# Nanobody variants against a gammaproteobacterial DUF2958 protein

Target, a DUF2958 domain-containing protein from Gammaproteobacteria: MPAINLAALRNFIPAGELAVIRSCVAGEEGAYFRAKLIEFSERVQTMPKIYEQHGLGTAAVAHLRYFRGDSAWYVIERDTSNEQLQAFGMAALGGYEPELGYINLAELIAAGVELDLHFSPTRLDALEALAA

Starting binder, a 119-residue nanobody (VHH): EVQLVESGGGVVQPGGSLRLSCAASGFTLSYFAMSWVRQAPGKGPEWVSRIRTDGSKTYYADSVKGRFTISRDNSKNTLYLQMNSLRPEDTALYYCARWFRSFGEYDSSSQGTLVTVSS

Computed backbone of the complex, before any changes:
């Protein structure tokens, strides 16, 4: 049976956003939000770790999307080797072209940058950020 | 331990050339965009050049365009800066830095190698 893993989710979803999602579980759209908690619990536990997609270039798959204003961050590989959660991914910072690089996820999450609940795993070459 | 160690600085006449190297250890260079930054005596830091993780695109300050070339060899974990047609105003401490893409911040930098262009 798929299960919600709040301990895992706390490392990937800003506390305020997670609290709102959990409160919505009791509401009219509860089944939808419960399904999202299950979906993302599995995703954050099973997505590639650092270096597992090394060498794939734009064929690599982004598993998470974070956003704030005109900025977006796409997470390809999670890096749990440090005290603070980091990741390799692609950042489309407002006003600049998207670029691959290292992302300090703990800092994004602490700053309240939202996790996109509608984002499905997507190859980098299919992402709108790579359309030029 | 993350380390960036640069080399190749020295004294050169105007119009001369130098090639700087920045050797990385403790991390995989190909996961980071890299920059060269310089600081002339009595001045603040000046960004010189940046290169994407895979080398697919390079960026230069207007003051060095056409004279400097940034490159990387990810298999050797090494960043380079080829400096041609050097001028006295290029005299500075040159250091390399790696970038996080969270908010566009430097994470680590080298201590620097001195380049002196004098006639």
């Amino acid at each position: 049976m798929p299960a919600i893993n709040l301990a895992a989710l706390r490392n990937f979803i800003p506390a305020g956003e997670l609290a709102v999602i959990r409160s919505c579980v009791a509401g009219e759209e509860g089944a939808y939000f419960r399904a999202k908690l299950i979906e993302f619990s599995e995703r954050v536990q099973t997505m590639p770790k650092i270096y597992e997609q090394h060498g794939l270039g734009t064929a690599a798959v982004a598993h998470l999307r974070y956003f704030r204003g005109d900025s977006a961050w796409y997470v390809i590989e999670r890096d749990t080797s440090n005290e603070q959660l980091q990741a390799f991914g692609m950042a489309a910072l407002g006003g600049y072209e998207p670029e691959l690089g290292y992302i300090n996820l703990a800092e994004l999450i602490a700053a309240g940058v939202e996790l996109d609940l509608h984002f499905s795993p997507t190859r980098l070459d299919a992402l709108e950020a790579l359309a030029a | 331990e993350v380390q960036l160690v640069e080399s190749g600085g020295g004294v050169v006449q105007p119009g001369g050339s130098l090639r700087l190297s920045c050797a990385a250890s403790g991390f995989t260079l190909s996961y980071f965009a890299m920059s060269w930054v310089r600081q002339a005596p009595g001045k603040g830091p000046e960004w010189v050049s940046r290169i994407r993780t895979d080398g697919s695109k390079t960026y230069y300050a207007d003051s060095v365009k056409g004279r400097f070339t940034i490159s990387r060899d990810n298999s050797k974990n090494t960043l380079y800066l080829q400096m041609n047609s050097l001028r006295p105003e290029d005299t500075a401490l040159y250091y390399c830095a790696r970038w996080f893409r969270s908010f566009g911040e430097y994470d680590s930098s080298s201590q620097g190698t001195l380049v002196t262009v004098s006639s």

The site centered on the target's strands, including W73, E77, F88 and the stretch from E99 to N104. Target loops contributed I50, Y51, H54 and E97, and a helix supplied E107 and L108. The surface thus mixed aromatic and aliphatic groups with several acids.

All structures and effects reported here were computed by a predictive model, not measured. Numbering is sequential along each chain and follows no antibody scheme; residues belong to the binder unless marked as the target's. Each variant was made from and compared with the current lead, initially the starting binder.

## 1. E105->D

E105 sat near target E107, placing two negative charges close together. Shortening it to aspartate seemed unfavorable to predicted binding, and the mutation was dropped. D105 remained near the same acid, so the contacts did not explain the decline.

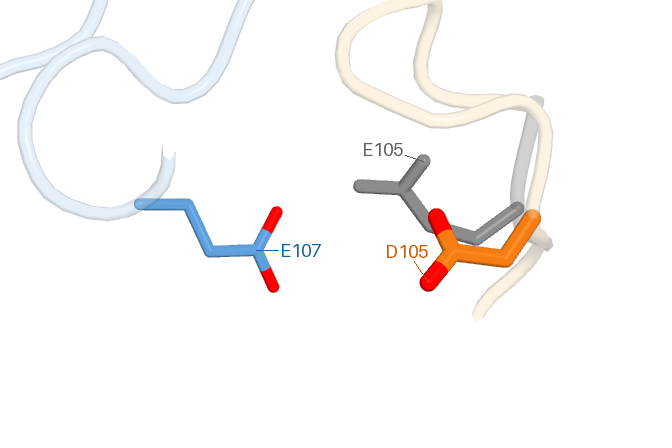
E105->D beside target E107, with the old side chain in gray, the new one in orange and the target in blue. Here and below, any dashes link polar atoms that lie close in one sampled model; the description keeps to bonds found in a majority of the models.

## 2. Y59->N and S102->H

Y59 only grazed target E99. S102 hydrogen-bonded through its backbone to target W73 and also bonded to the backbone of target N104. The pair's computed effect on binding was strongly unfavorable, and neither mutation was kept.

The variant could not be placed reliably on the target. Histidine may have been too bulky for the serine's position, although its effect could not be separated from that of Y59->N.

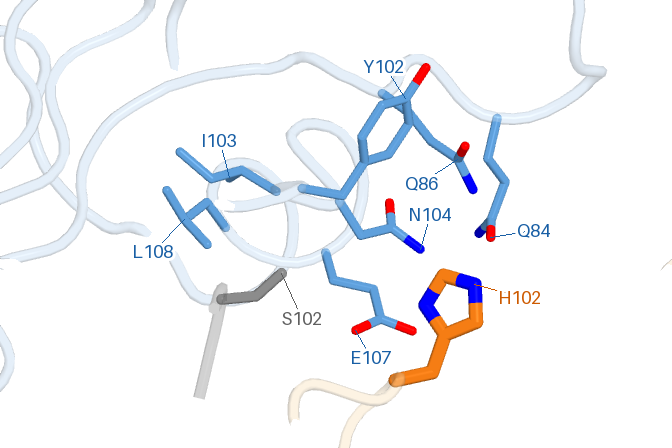
S102->H, with the variant laid onto the earlier design's pose, among target Q84, Q86, Y102, I103, N104, E107 and L108.

## 3. Y31->V and A33->K

Y31 nestled among target I50, Y51, H54, E77, F88 and Y102 and hydrogen-bonded to that glutamate. A33 scarcely reached target E99. Adding both mutations was expected to make binding much weaker, so the current lead stood.

No dependable binding geometry emerged. Valine lacks tyrosine's reach and hydroxyl, a plausible cause, but the long lysine could also have contributed.

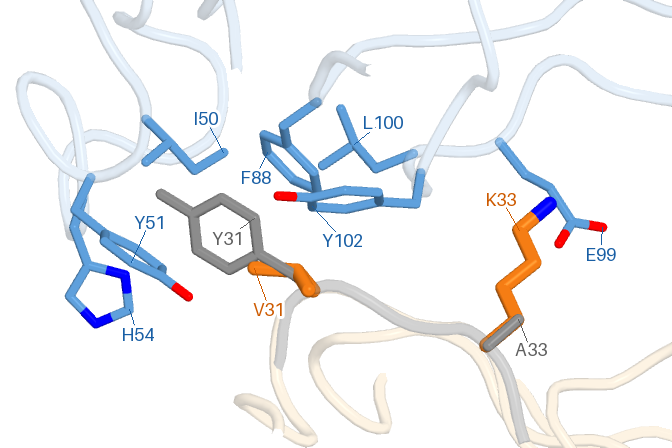
Y31->V and A33->K, overlaid on the earlier design's pose, with target I50, Y51, H54, F88, E99, L100 and Y102.

## 4. F32->L and R101->V

F32 rested against target Y102. R101 lay on target E99 and G101, and its backbone hydrogen-bonded to target W73 and Y102. Predicted affinity was flagged as up, and this variant became the current lead.

L32 still met target Y102. V101 lost the bond to target W73 but kept the backbone pairing with target Y102 and touched target A91, E99, L100 and G101. S102 also gained contact with target I103. A compact, beta-branched residue may have suited this strand-like pairing, though neither mutation was tested alone.

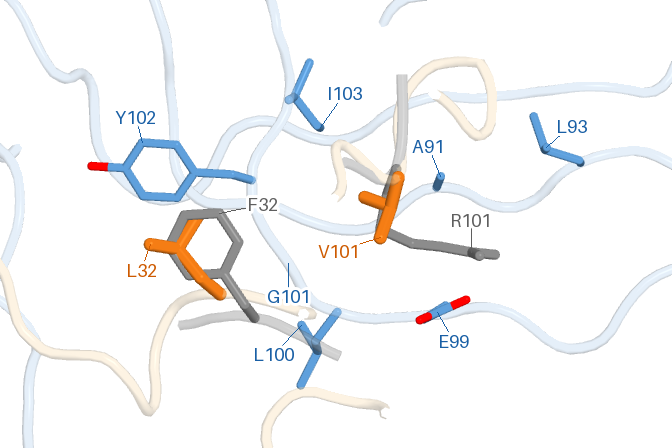
R101->V and F32->L with target A91, L93 and E99 through I103.

## 5. Y31->M and R50->K

Y31 occupied its largely aromatic patch and bonded to target E77, while R50 formed a salt bridge with target E99. Placed in the current lead, the mutations appeared highly unfavorable to modelled binding and were set aside.

The binder's position was too uncertain to assign contacts. Methionine could not replace the tyrosine hydroxyl, and lysine offers its charge in a different geometry from arginine; either might have mattered.

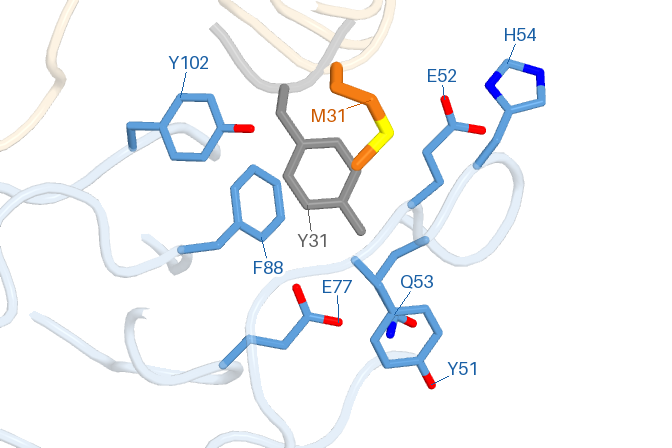
Y31->M near target Y51, H54, E77, F88 and Y102.

## 6. T28->Y and L32->F

T28 touched target Y51 and made a backbone hydrogen bond to it, and L32 contacted target Y102. The combined effect on predicted binding was favorable, making this the current lead, with V101 retained and position 32 back to phenylalanine.

Y28 kept both interactions and also reached target H54, while F32 stayed on target Y102. Packing lapsed between Y31 and target E77, F100 and target I103, and V101 and target L100. The added aromatic surface perhaps outweighed those losses, but each ring's share was unresolved.

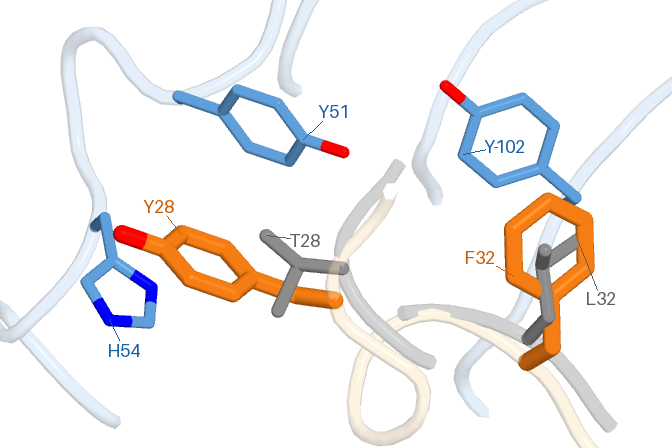
T28->Y and L32->F with target Y51, H54 and Y102.

## 7. T53->V

T53 made only glancing contact with target L100 and G101. With valine there, binding was expected to be about the same, and the current lead was retained. V53 settled against target L100, but this small hydrophobic contact apparently offered little net benefit.

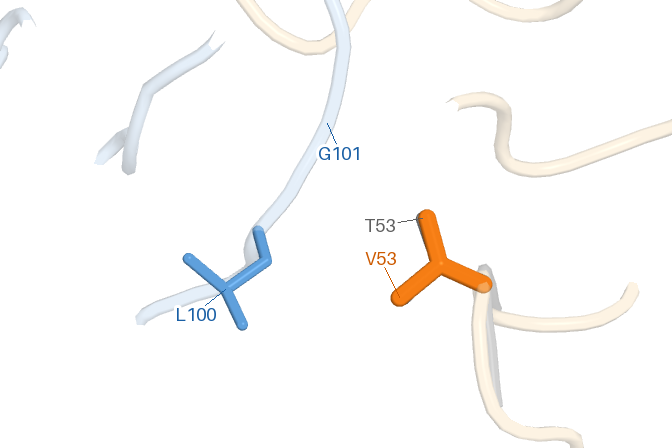
T53->V beside target L100 and G101.

## 8. L29->F

L29 had no persistent contact with the target. The computed affinity flag for phenylalanine read up, and F29 joined the current lead.

F29 made no lasting target contact either. Nearby, Y31 regained its packing against target E77, while Y28 lost its backbone bond to target Y51 and its contact with target H54. Direct contacts did not explain the gain; the larger residue may have supported the first binding loop from within.

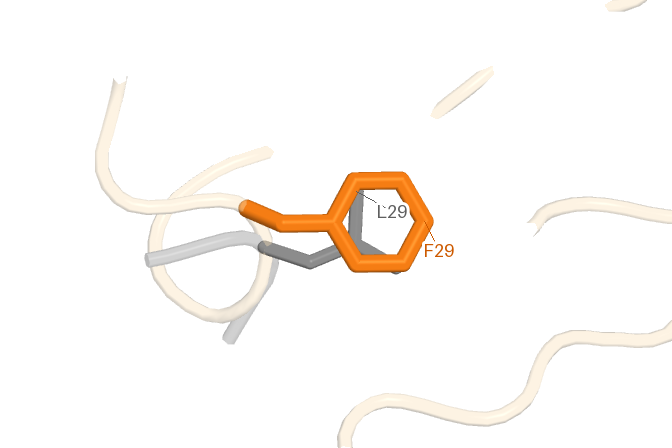
L29->F, with no target residue close enough to be drawn.

## 9. Y31->R and S102->I

Y31 contacted target I50, Y51, E77, F88 and Y102, with its hydrogen bond intact. S102 bonded to target W73 and N104 and touched target I103. Together the mutations seemed very unfavorable to predicted binding and were discarded.

No trustworthy arrangement of the complex was obtained. Both the lost aromatic ring and the replacement of a small polar residue by a branched hydrophobic one were plausible causes.

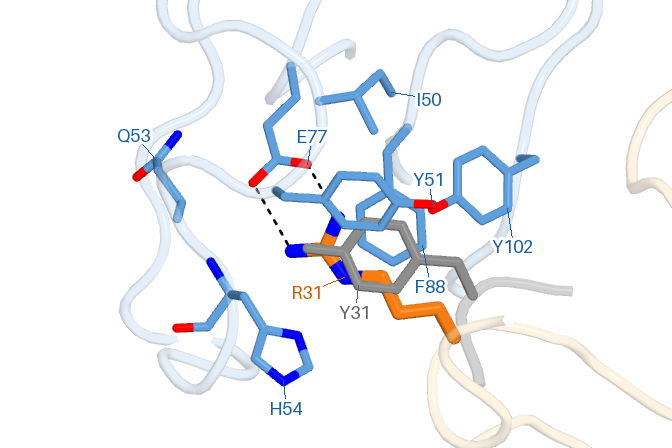
Y31->R among target I50, Y51, Q53, H54, E77, F88 and Y102.

## 10. F100->G

F100 lay across target Q86, Y102 and N104. The modelled effect of glycine on binding was strongly unfavorable, so phenylalanine stayed.

G100 merely brushed target Y102. Contacts also disappeared between Y31 and target Y102 and between S102 and target I103. This single mutation suggested that the ring both filled space at the interface and steadied its neighbors, whereas glycine probably loosened the loop.

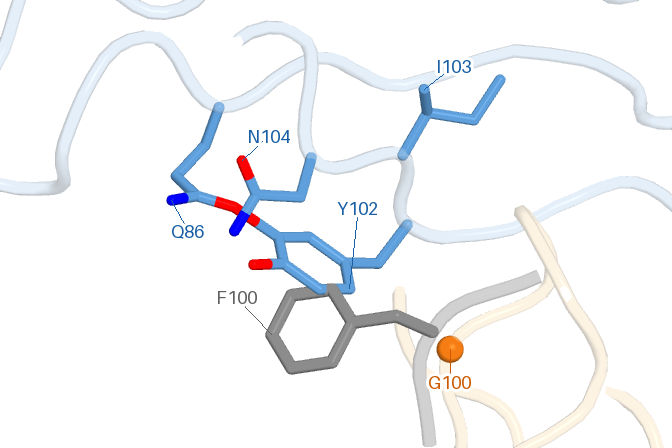
F100->G with target Q86, Y102, I103 and N104.

## 11. Y31->T

Y31 spanned target I50, Y51, F88 and Y102 and reached target E77 with a hydrogen bond. Introducing threonine alone was predicted to weaken binding, and the current lead was unchanged.

T31 still touched the three aromatic residues but lost target I50 and E77. Its hydroxyl presumably sat too near the backbone to substitute for that of tyrosine.

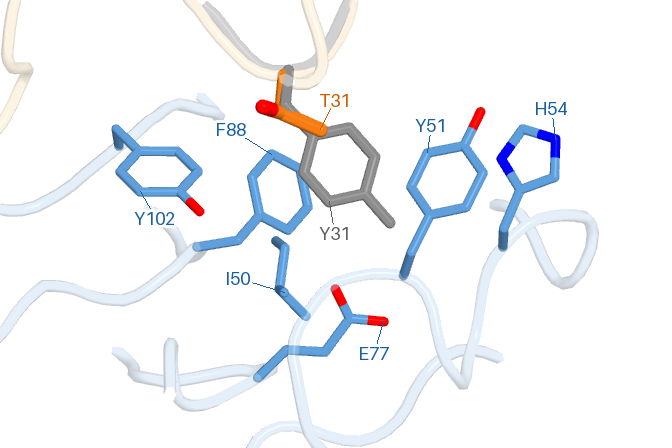
Y31->T with target I50, Y51, H54, E77, F88 and Y102.

## 12. F32->K and R52->N

F32 leaned on target Y102, and R52 formed a salt bridge with target E97 while lying against target E99. Predicted affinity was flagged as sharply down, and the pair was rejected.

K32 still touched target Y102, and V101 regained target L100. N52, however, lost the salt bridge and hardly reached target E99. The missing charge pair was a likely contributor, although lysine may also have been a poor substitute for the ring at 32.

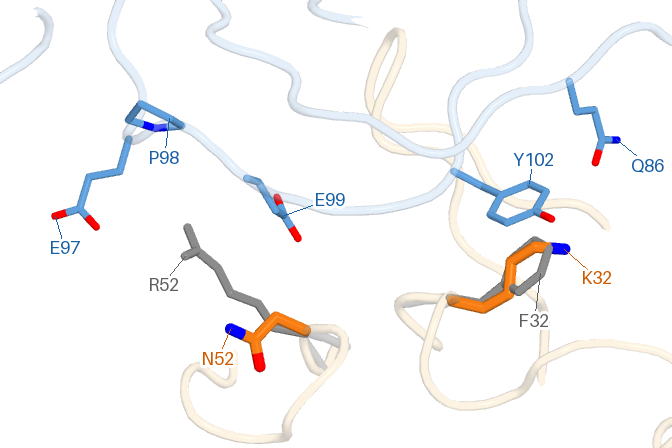
R52->N and F32->K with target Q86, E97, P98, E99 and Y102.

## 13. A33->Y

A33 lay just within reach of target E99. In the current lead, tyrosine appeared unfavorable to computed binding and was not adopted.

Y33 pressed against target E99 and hydrogen-bonded to it, F100 gained target I103, and E105 no longer sat close to target E107. Yet target E99 lost both its salt bridge with R50 and its packing with R52. The ring probably displaced interactions worth more than those it added.

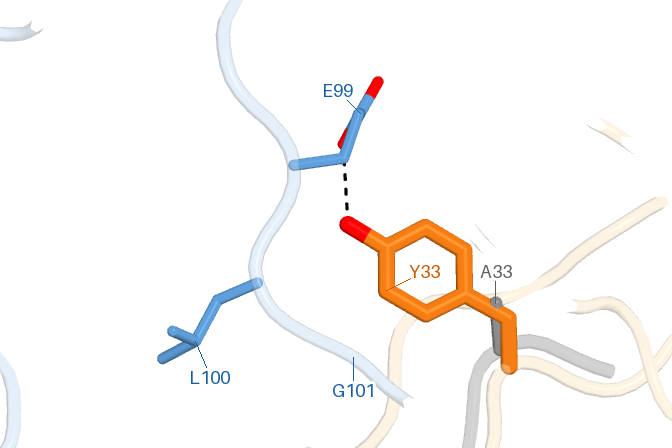
A33->Y beside target E99, L100 and G101.

## 14. Y31->R and V101->F

Y31 sat among target I50, Y51, F88 and Y102, bonded to target E77. V101 touched target A91, E99 and G101 and paired with the backbone of target Y102. Adding the two mutations was expected to weaken binding greatly, and neither was carried forward.

R31 formed a salt bridge with target E77 and kept the aromatic contacts but lost target I50. F101 retained valine's contacts and added a backbone bond to target W73. F103 gained target A111, while S102 lost target I103. These contacts did not readily explain so large a drop; poorer shape matching at either position was possible.

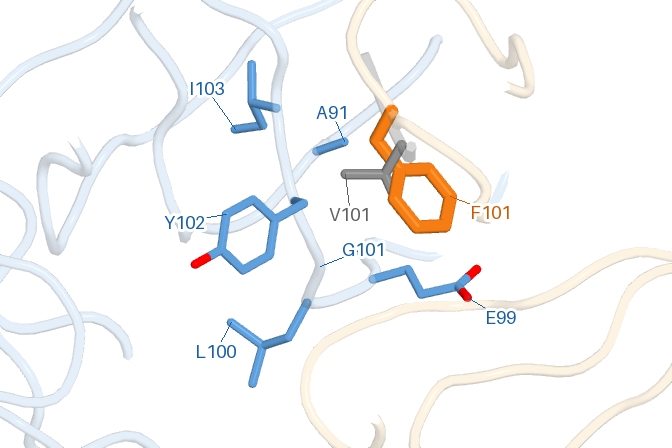
V101->F with target A91 and E99 through I103.

## 15. F100->Y and S102->I

F100 covered target Q86, Y102 and N104. S102 touched target I103 and hydrogen-bonded to target W73 and N104. The predicted effect on binding was markedly unfavorable, leaving the current lead in place.

Y100 added a hydrogen bond to target Q86 but lost target N104. I102 contacted target I103, N104 and L108 without either of serine's bonds, and F103 exchanged target W73 for target A111. Isoleucine may have pushed the loop out of position, though a cost from Y100 could not be excluded.

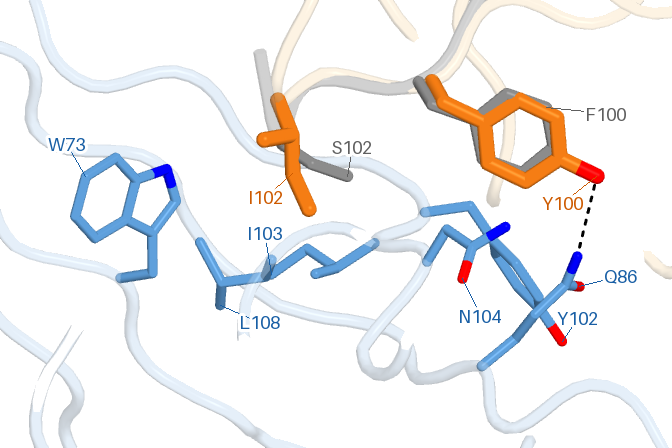
S102->I and F100->Y with target W73, Q86, Y102, I103, N104 and L108.

## 16. A33->K and F103->Y

A33 had marginal contact with target E99, and F103 was tucked against target W73, E107 and L108. The flag for modelled affinity pointed steeply down, and both mutations were dropped.

K33 made a salt bridge with target E99, and Y31 gained a backbone pairing with target Y102. Y103 hydrogen-bonded to target E107 but gave up phenylalanine's packing. V101 also lost target E99, and S102 lost target I103. The new polar bonds apparently failed to repay the lost packing, with neither mutation isolated as the cause.

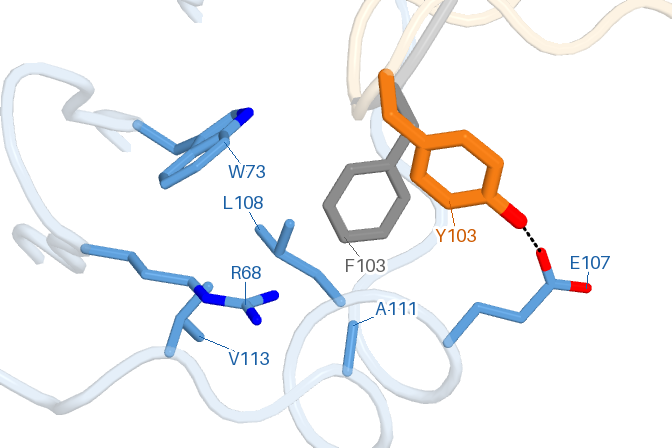
F103->Y among target R68, W73, E107, L108, A111 and V113.

## 17. F32->L and F103->N

F32 contacted target Y102, while F103 rested on target W73, E107 and L108. The pair seemed unfavorable to predicted binding and was not kept.

L32 preserved its contact and V101 gained target L100, but N103 made only a hydrogen bond to target E107. The salt bridge between K57 and target E97 also disappeared. Since L32 had featured in an improved variant, lost packing at 103 was the likelier cause, though unproven.

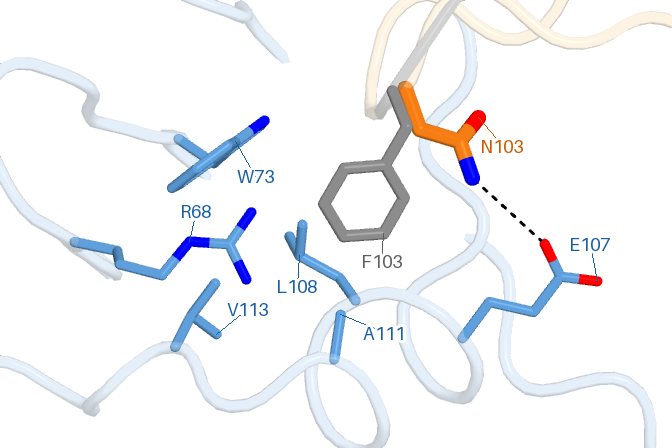
F103->N among target R68, W73, E107, L108, A111 and V113.

## Overall ranking and target preferences

Variant 8 ranked highest. It differed from the start by T28->Y, L29->F and R101->V, with far better predicted binding and a confidently modelled interface.

Final sequence: EVQLVESGGGVVQPGGSLRLSCAASGFYFSYFAMSWVRQAPGKGPEWVSRIRTDGSKTYYADSVKGRFTISRDNSKNTLYLQMNSLRPEDTALYYCARWFVSFGEYDSSSQGTLVTVSS

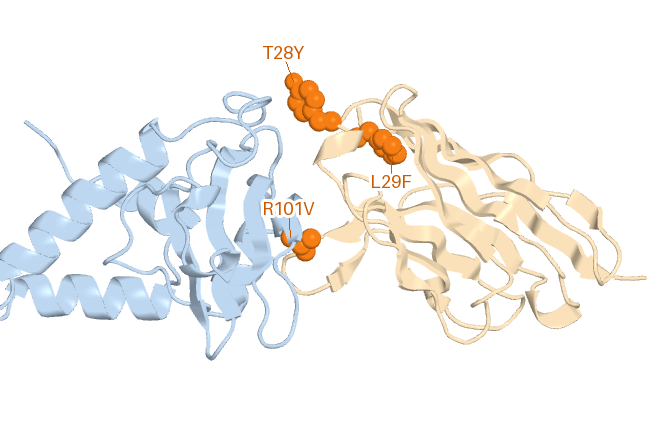
The whole final complex, with the target in pale blue, the binder in pale orange and the side chains that differ from the start as orange spheres.

The predictions favored aromatic residues around target Y102. Single mutations gave the clearest support to F100, which covered target Q86, Y102 and N104, and to Y31, which combined broad packing with a hydrogen bond to target E77. F29 helped, probably indirectly, while Y28 and F32 were favored as a pair.

Along the target strand and adjoining helix, the preferred arrangement was a compact V101 with backbone pairing, a small hydrogen-bonding S102, and a nonpolar F103 ring against target W73 and L108. Positive charges at R50, R52 and K57 complemented target E97 and E99, with a small A33 leaving them room. Apart from A33, these preferences rested on paired mutations or contacts alone and were less certain.

The predictions argued against shrinking the aromatic anchors, adding bulk at 33 or 102, and trading close packing for polar bonds. Several variants gained a hydrogen bond or salt bridge and were still predicted to bind more weakly.